# Tuning a minibinder against a dioxygenase beta subunit

The starting design is a 69-residue, three-helix minibinder that lays its second helix across the beta subunit of an aromatic-ring-hydroxylating dioxygenase from Pseudomonadota.

Target sequence: MMGIDYKVRDAVEALNLKYIRALDRRDMQGWLSTFDNPGTYVCIPKENEDRGLPIAYMLDDSYARLQDRVTQVTKIQPDAVEHYQPRHFTQVVDIRPLGGVNYRVETHFTVNYTPDNTGRTDVLATGTYVDEVVVNGEARFRSRRAVLDTNVVPRYVAYPI

Starting design: SNGRPYPSPEEMEELLGRVEKYAKRLGIKPTQFLREKLTQAIQRFKHENGRLPEQADLEQFVEDYQKMQ

Here is the predicted structure of the unmutated complex.
Amino acid sequence: MMGIDYKVRDAVEALNLKYIRALDRRDMQGWLSTFDNPGTYVCIPKENEDRGLPIAYMLDDSYARLQDRVTQVTKIQPDAVEHYQPRHFTQVVDIRPLGGVNYRVETHFTVNYTPDNTGRTDVLATGTYVDEVVVNGEARFRSRRAVLDTNVVPRYVAYPI
Amino acid sequence: SNGRPYPSPEEMEELLGRVEKYAKRLGIKPTQFLREKLTQAIQRFKHENGRLPEQADLEQFVEDYQKMQ
């Protein structure tokens, strides 16, 4: 395979599956386990990303902030938010070596959602994950940037995209 | 703000400042989580209503945040 070791591609695909399975199950410890330490997560509109503006929907700029997000999400009062079932679909579109065990990965995503009270499936978000991934046997995120195609999500989003 | 479906970055910073100032007067710590919630709410409000949120709208966003805590 030109450019990328097949084992690296397999590790990246397994990492993405672990990530989206955790989120679709509301498993925040599973989500956290996909990150390396140090690790970061950002969810940001493309407009703000392209302009370098720190106006984000989620900004976890350290591993401690990732841990805080897990804690914060579990503290949300159940009757204060709309409940819905998320469903992630992803496709890796680029993997580039950055040197050593580090890789830049771009993955297209769509997240559908089905609110409990309506049963009507719609699109929650679509965009690109722009990642740095550490592959050392197992893959983990050094950084995941969920770049949304729009500035708006149709519901309050408490769980990571 | 001139026909944009979303607030401009300058409008976002101004509105976030106003609502965080309000939250501070209520004794609510202006955390990154509050800012994240408010950012989503402000952007959705203009998109849905065609106007920037006014002070009463911003205050409602803070009340919504408190219910989650």
């Amino acid at each position: 395979m030109m450019g990328i070791d097949y084992k690296v591609r397999d590790a990246v695909e397994a990492l993405n599956l672990k990530y989206i399975r955790a989120l679709d199950r509301r498993d925040m410890q599973g989500w956290l386990s996909t990150f390396d330490n140090p690790g970061t997560y950002v969810c940001i509109p493309k407009e703000n990303e392209d302009r370098g503006l720190p106006i984000a929907y989620m900004l976890d700029d350290s591993y401690a902030r990732l841990q805080d997000r897990v804690t914060q999400v579990t503290k949300i009062q159940p009757d204060a938010v709309e409940h819905y079932q998320p469903r992630h679909f992803t496709q890796v579109v680029d993997i580039r070596p950055l040197g050593g065990v580090n890789y830049r990965v771009e993955t297209h995503f769509t997240v559908n959602y089905t609110p409990d009270n309506t049963g009507r499936t719609d699109v929650l978000a679509t965009g690109t994950y722009v990642d740095e991934v550490v592959v050392n046997g197992e893959a983990r995120f050094r950084s995941r940037r969920a770049v949304l195609d729009t500035n708006v999500v149709p519901r309050y989003v408490a769980y990571p995209i | 703000s001139n026909g944009r479906p979303y607030p401009s970055p300058e409008e976002m910073e101004e509105l976030l400042g106003r609502v965080e100032k309000y939250a501070k007067r209520l004794g609510i710590k202006p955390t990154q989580f509050l800012r994240e919630k408010l950012t989503q709410a402000i952007q959705r409000f203009k998109h849905e209503n065609g106007r920037l949120p006014e002070q009463a709208d911003l205050e409602q966003f803070v009340e919504d945040y408190q219910k989650m805590q």

Along helix 2, binder Phe33 and Glu36 sit beside target Arg69, Thr39 and Gln40 rest on target Tyr57, and Gln43, Arg44 and His47 follow the target loop spanning Asn151 to Val157. Helix 1 reaches target Leu53 and Ile55, while the binder's C-terminus lies near target Gln72 and Gln77.

All structures and binding effects here are computed; none of these binders was made or tested. Each variant is compared with its parent, the best design so far.

## 1. What does Tyr65Phe + Met68Ile do?

Result: Predicted affinity decreases. In helix 3, binder Met68 touches target Ala80, Val81 and Tyr156 and makes a backbone hydrogen bond with Gln77. The shorter, branched isoleucine reaches only target Ile76, and Phe65 loses a faint contact with target Gln72. Reduced reach at 68 may be responsible, though neither substitution is isolated.

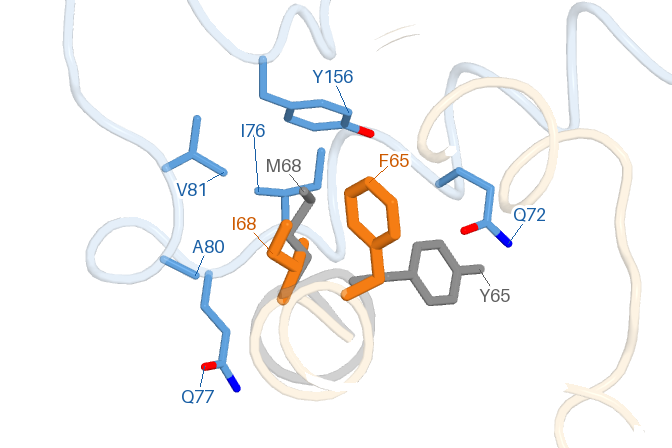
Met68Ile and Tyr65Phe, with old side chains gray, new ones orange, and target residues including Gln72, Ile76 and Ala80 blue. These views use one predicted model apiece and draw its polar contacts as dashes; the text goes by what most predictions agree on, which may be fewer bonds.

## 2. How does Lys67Tyr + Gln69Lys fare?

Result: Predicted affinity is about the same, and the parent stays. Binder Tyr67 adds a hydrogen bond to target Asp79 and settles against Ala80. Lys69 keeps the bond to target Gln72 but loses the backbone bond to Gln77, so gain and loss may cancel.

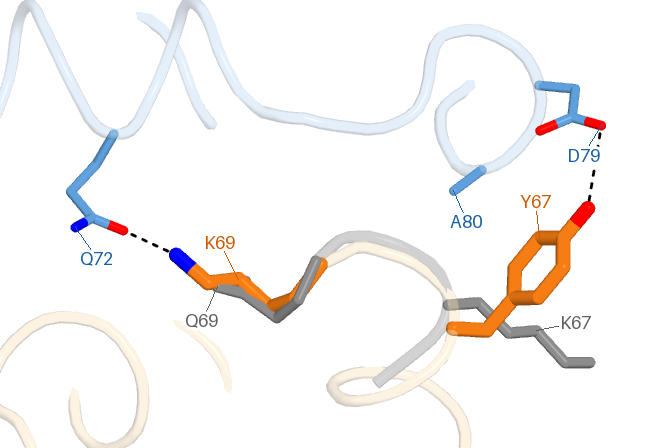
Lys67Tyr and Gln69Lys beside target Gln72, Asp79 and Ala80.

## 3. What happens with Glu36Leu + Gln40Trp?

Result: Predicted binding is far weaker. In the parent, Glu36 forms a salt bridge with target Arg69 and hydrogen-bonds to the Leu59 backbone, while binder Gln40 bonds to the backbone of target Val157. Leucine has no polar group and tryptophan may be too bulky, but the variant cannot be placed reliably, so its contacts are unknown.

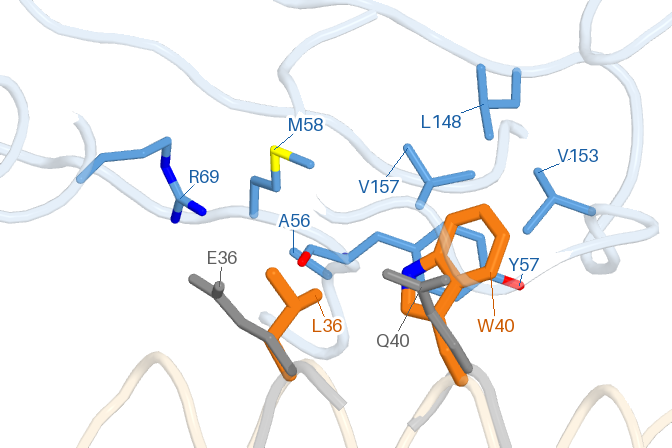
Glu36Leu and Gln40Trp laid onto the parent's pose, near target Tyr57, Arg69 and Val157.

## 4. What about Glu36Arg + Lys37Arg?

Result: Predicted affinity is much lower. Binder Lys37 originally leans on target Tyr156, and the variant's binding position is uncertain. Reversing the charge at 36 would put a positive group beside target Arg69, plausibly turning attraction into repulsion.

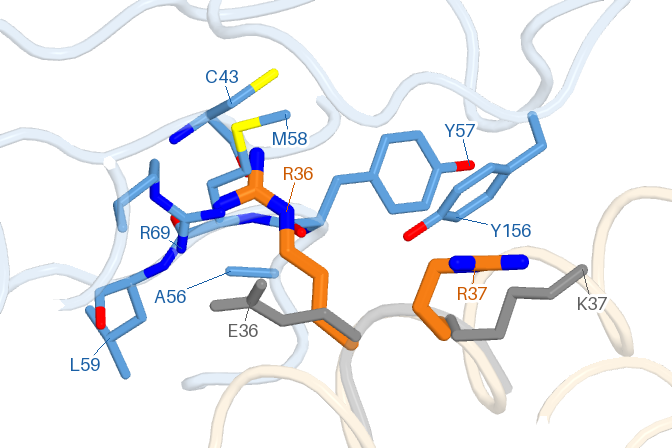
Glu36Arg and Lys37Arg laid onto the parent's pose, near target Leu59, Arg69 and Tyr156.

## 5. How does Glu36Asp + Met68Tyr compare?

Result: This variant is predicted to bind far more weakly. Binder Asp36 retains glutamate's interactions, so the contacts there do not explain the drop. Tyr68 keeps only target Ala80, and binder Gln69 loses its bond to target Gln72. A poorly fitting ring at 68 could matter as much as the shorter acid.

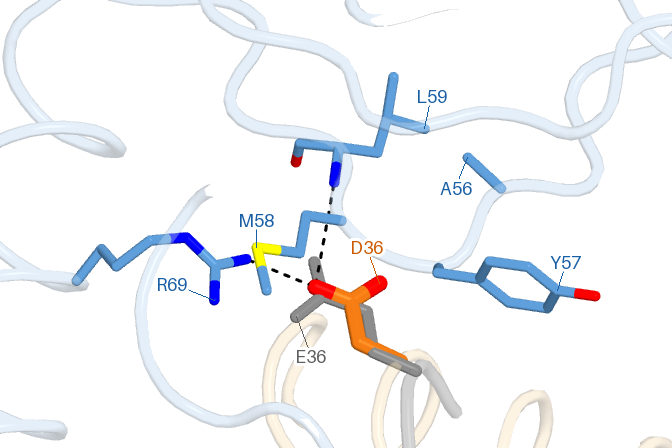
Glu36Asp among target Tyr57, Met58, Leu59 and Arg69.

## 6. What follows from Phe33Tyr + Gln69Ser?

Result: The pair is computed to be unfavorable. Binder Phe33 lies against target Asp68, Arg69 and Gln72, whereas Tyr33 keeps only Gln72, perhaps because its hydroxyl shifts the ring. The small Ser69 also gives up the bonds to target Gln72 and Gln77.

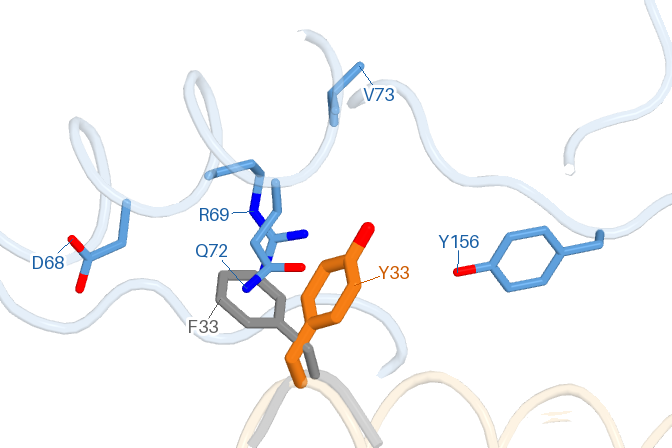
Phe33Tyr beside target Asp68, Arg69 and Gln72.

## 7. What does Glu13Arg + Phe33Leu do?

Result: Predicted affinity is lower. Like tyrosine, binder Leu33 loses touch with target Asp68 and Arg69, suggesting that this patch suits a flat, unsubstituted ring. Arg13 in helix 1 only grazes target Leu53 and Ile55, although its charge reversal could contribute.

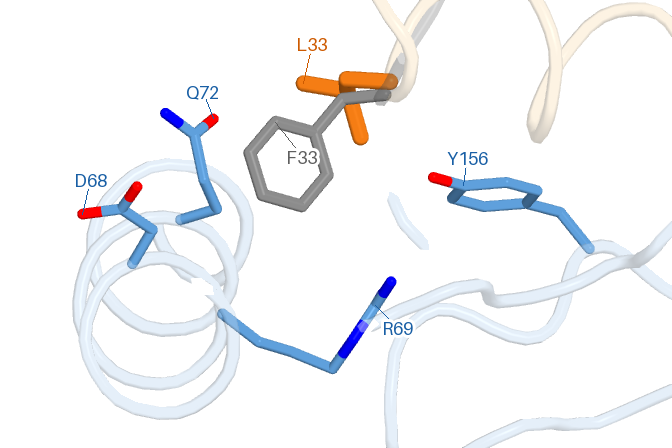
Phe33Leu with target Asp68, Arg69, Gln72 and Tyr156.

## 8. How does Arg44Glu + Tyr65Phe fare?

Result: Predicted binding is weaker. Binder Arg44 stretches along target Val152, Pro154 and Arg155, hydrogen-bonding to the backbone of Val153 and Arg155. Glutamate cannot donate such bonds and touches only Arg155. Binder Phe65 again loses its light contact with target Gln72 and may share the cost.

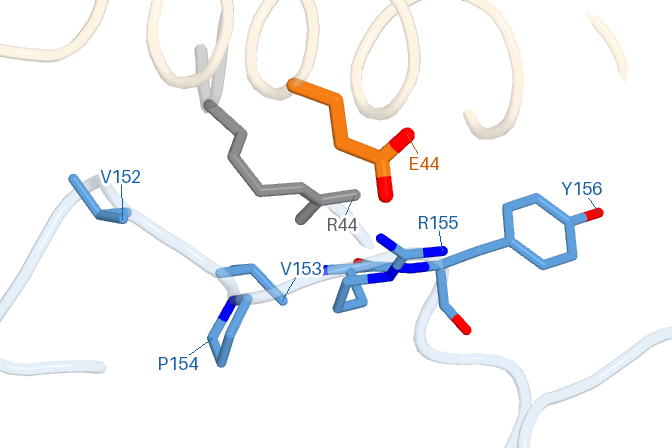
Arg44Glu along the target loop from Val152 to Tyr156.

## 9. What happens with Glu36Gln + Gln43Ile?

Result: Predicted affinity decreases sharply. Binder Gln36 keeps glutamate's size but lacks the charge that pairs with target Arg69, and Ile43 cannot reproduce the side-chain hydrogen bond to target Asn151. With no dependable model of this complex, either explanation is an inference.

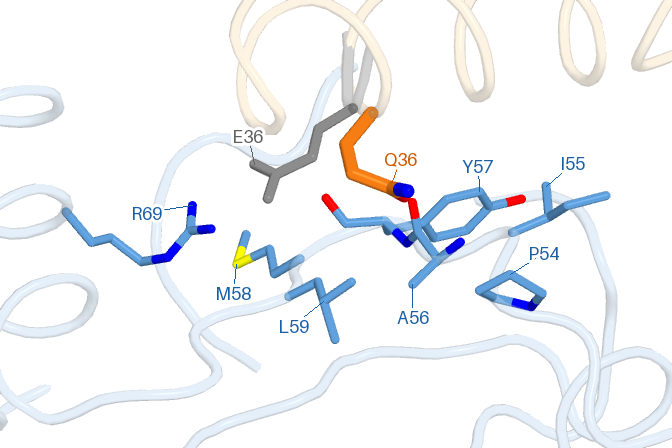
Glu36Gln laid onto the parent's pose, near target Tyr57, Leu59 and Arg69.

## 10. What about Ala23Ile + Arg44Leu?

Result: Predicted affinity is essentially unchanged, so the parent is kept. Binder Leu44 gives up arginine's hydrogen bonds but fits against target Pro154, Arg155 and Tyr156, which may compensate. Binder Gln32 also gains contact with target Arg65. Position 23 stays off the interface, though it could influence the fold.

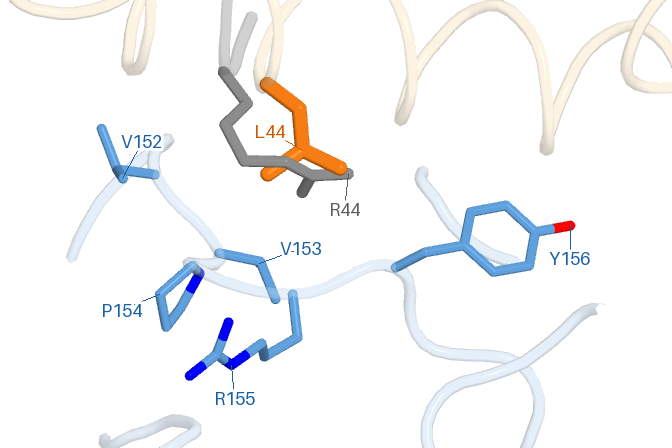
Arg44Leu beside target Pro154, Arg155 and Tyr156.

## 11. How does Gln40Phe + Gln69Ser compare?

Result: The variant is predicted to bind more weakly. Binder Phe40 meets target Tyr57, Val153, Arg155 and Tyr156 but forfeits the hydrogen bond to the Val157 backbone. Nearby binder Arg44 loses its hold on target Arg155, possibly crowded by the ring. Ser69 again makes no lasting contact, so either substitution could be responsible.

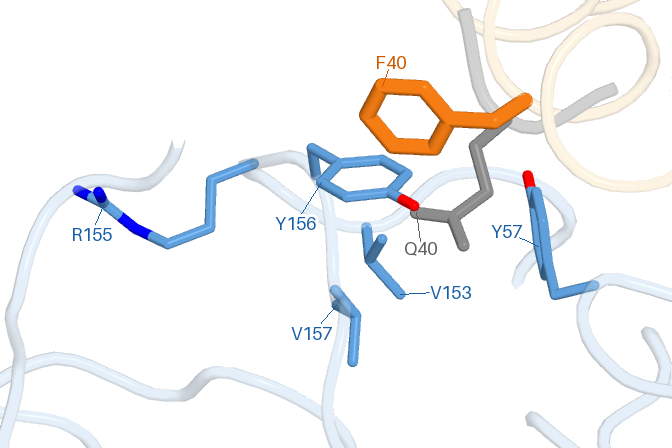
Gln40Phe among target Tyr57, Val153, Arg155, Tyr156 and Val157.

## 12. What follows from Arg4Ser + Arg44Leu?

Result: Predicted affinity decreases. Ser4 removes the salt bridge between the binder's N-terminal loop and target Glu47. Leu44 touches only target Arg155 this time, and binder Phe33 slips off target Asp68 and Arg69. Losing the salt bridge may loosen the wider interface.

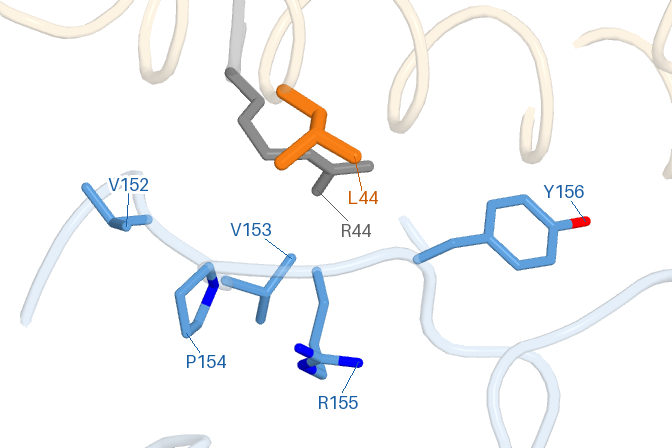
Arg44Leu with target residues Val152 through Tyr156.

## 13. What does Glu13Leu + Ala41Gln do?

Result: Predicted affinity increases, and this variant becomes the parent. Binder Glu13 only brushes target Ile55, whereas Leu13 packs against it alongside binder Met12. Matching one hydrophobic side chain with another plausibly helps, even as binder Met68 loses target Val81. Position 41 makes no stable target contact before or after, but Gln41 could contribute indirectly.

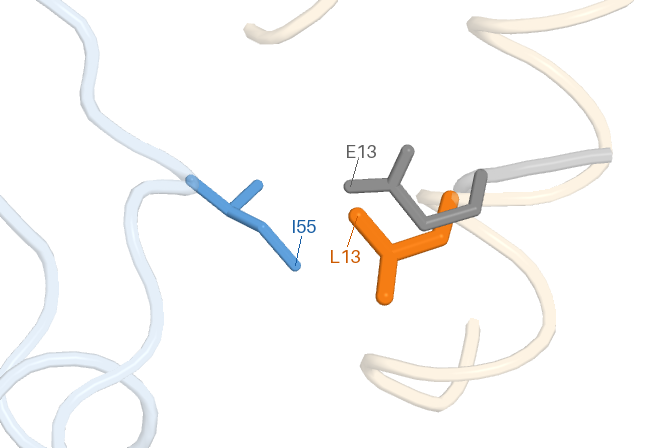
Glu13Leu beside target Ile55.

## 14. How does Gln43Leu + Arg44Trp fare?

Result: Predicted binding is much weaker than the new parent's. Binder Leu43 retains contact with target Tyr57 and Asn151. Trp44 keeps only target Val152, losing Pro154, Arg155 and the backbone hydrogen bonds, while binder Thr39 comes away from target Tyr57. The rigid indole may fit this loop poorly, though Leu43 cannot be cleared.

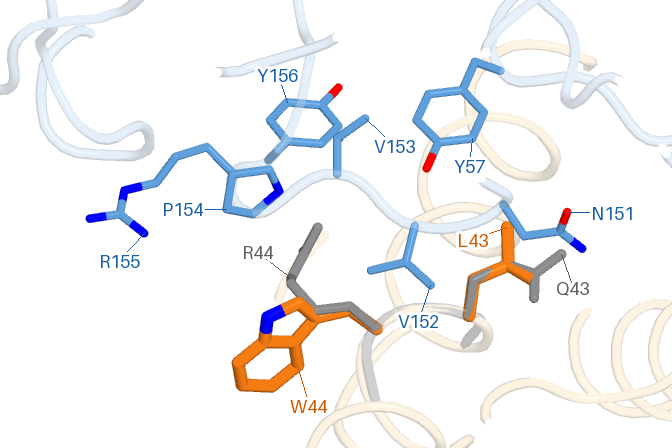
Gln43Leu and Arg44Trp near target Tyr57 and Asn151 through Tyr156.

## 15. What happens with Arg44Leu + Leu52Asp?

Result: The combination is computed to be unfavorable. Binder Leu44 touches target Arg155 and Tyr156 but loses Val152, Pro154 and the hydrogen bonds. Binder Met68 also loses target Ile76 and Gln77. Position 52 lies in a loop outside the interface, where a new charge might disturb the binder's own packing.

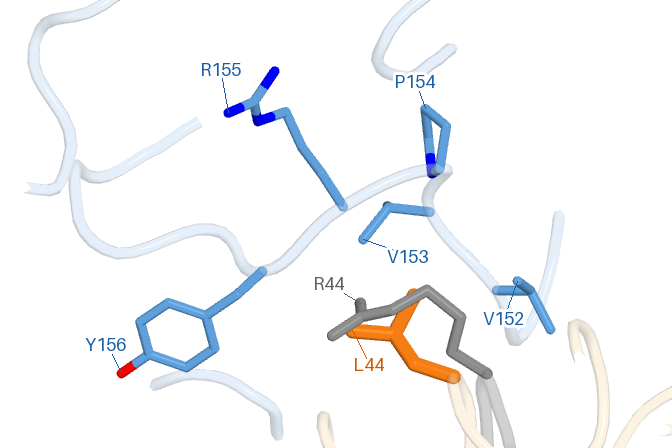
Arg44Leu against the target loop from Val152 to Tyr156.

## 16. What about Arg44Leu + Tyr65Phe?

Result: Predicted affinity is lower. Binder Leu44 again reaches just target Arg155 and Tyr156, and Met68 again loses target Ile76 and Gln77. Every variant so far with Phe65 is predicted to bind more weakly, so the tyrosine hydroxyl may matter despite its marginal contact.

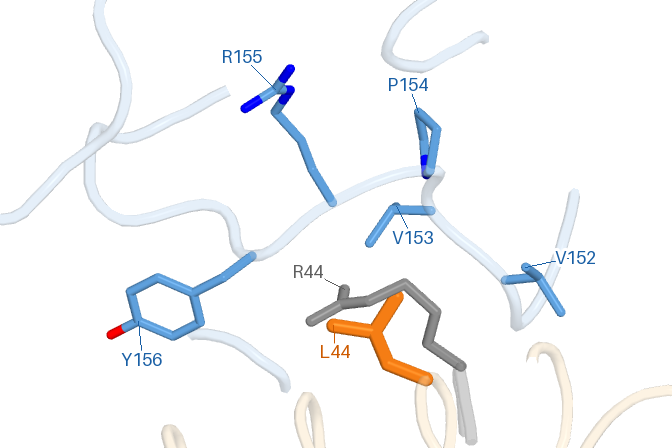
Arg44Leu near target Val152, Pro154, Arg155 and Tyr156.

## 17. How does Pro5Tyr + Gln69Phe compare?

Result: This variant is predicted to bind more tightly and replaces the parent. Where binder Pro5 has no lasting contact, Tyr5 lies against target Asn151 and Val152 and hydrogen-bonds to the Asn151 backbone. Phe69 trades the hydrogen bond to target Gln72 for packing against Gln72, Lys75 and Ile76, keeping its backbone bond to Gln77.

Binder Tyr6 also gains a hydrogen bond to target Glu47, and binder Gln43 bonds to target Tyr57 and the Asn151 backbone, though each sheds some packing. The new rings appear to extend the interface, but their contributions cannot be separated.

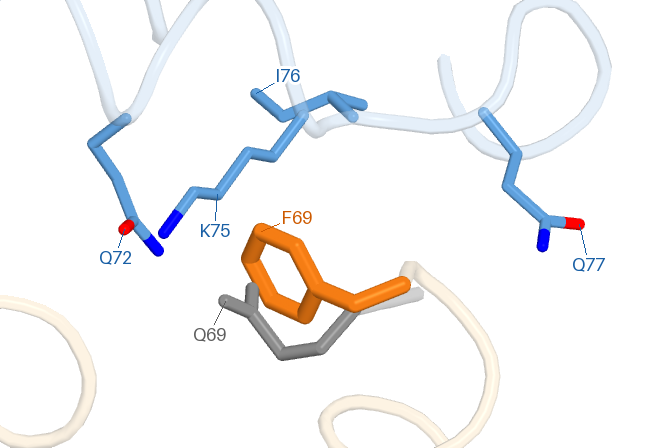
Gln69Phe with target Gln72, Lys75, Ile76 and Gln77.

## The resulting design

The best design overall carries Pro5Tyr + Glu13Leu + Ala41Gln + Gln69Phe. It is predicted to bind far more tightly than the starting design, with a confidently modelled interface.

Final sequence: SNGRYYPSPEEMLELLGRVEKYAKRLGIKPTQFLREKLTQQIQRFKHENGRLPEQADLEQFVEDYQKMF

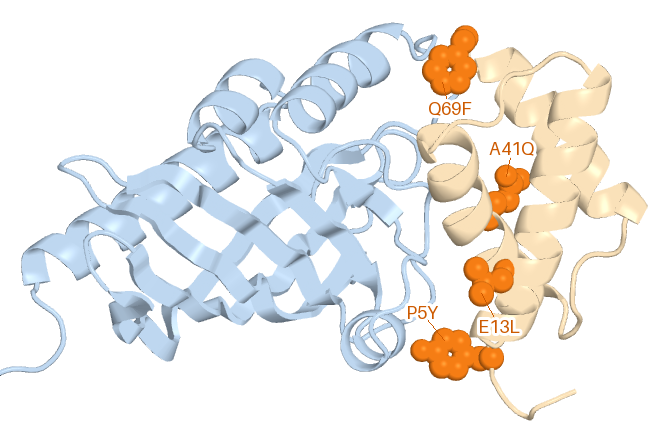
The final complex, with the target pale blue, the binder pale orange and the side chains that differ from the start as orange spheres.

## What this target wants from a binder

The predictions favor keeping the core of binder helix 2: Phe33 against target Asp68, Arg69 and Gln72; Glu36 paired with target Arg69 and the Leu59 backbone; and Gln40, Gln43 and Arg44 offering hydrogen bonds to the target's Asn151 to Val157 loop. Leucine at 44 is tolerated in one pairing, but predicted affinity is lower in the others.

Around that core, they favor added packing: an aromatic ring that can hydrogen-bond at binder position 5, a hydrophobic side chain at 13 facing target Ile55, and an aromatic ring at 69 beside target Ile76. They also favor retaining positively charged Arg4 opposite target Glu47, along with binder Tyr65 and the long, flexible Met68.

The changes to avoid, on these predictions, are replacing binder Glu36, putting bulky rings at 40 or 44 or an acid at 44, making 43 hydrophobic, swapping Phe33 for tyrosine or leucine, and shrinking 69 to serine. Because every substitution comes with a partner, each single-position preference remains an inference.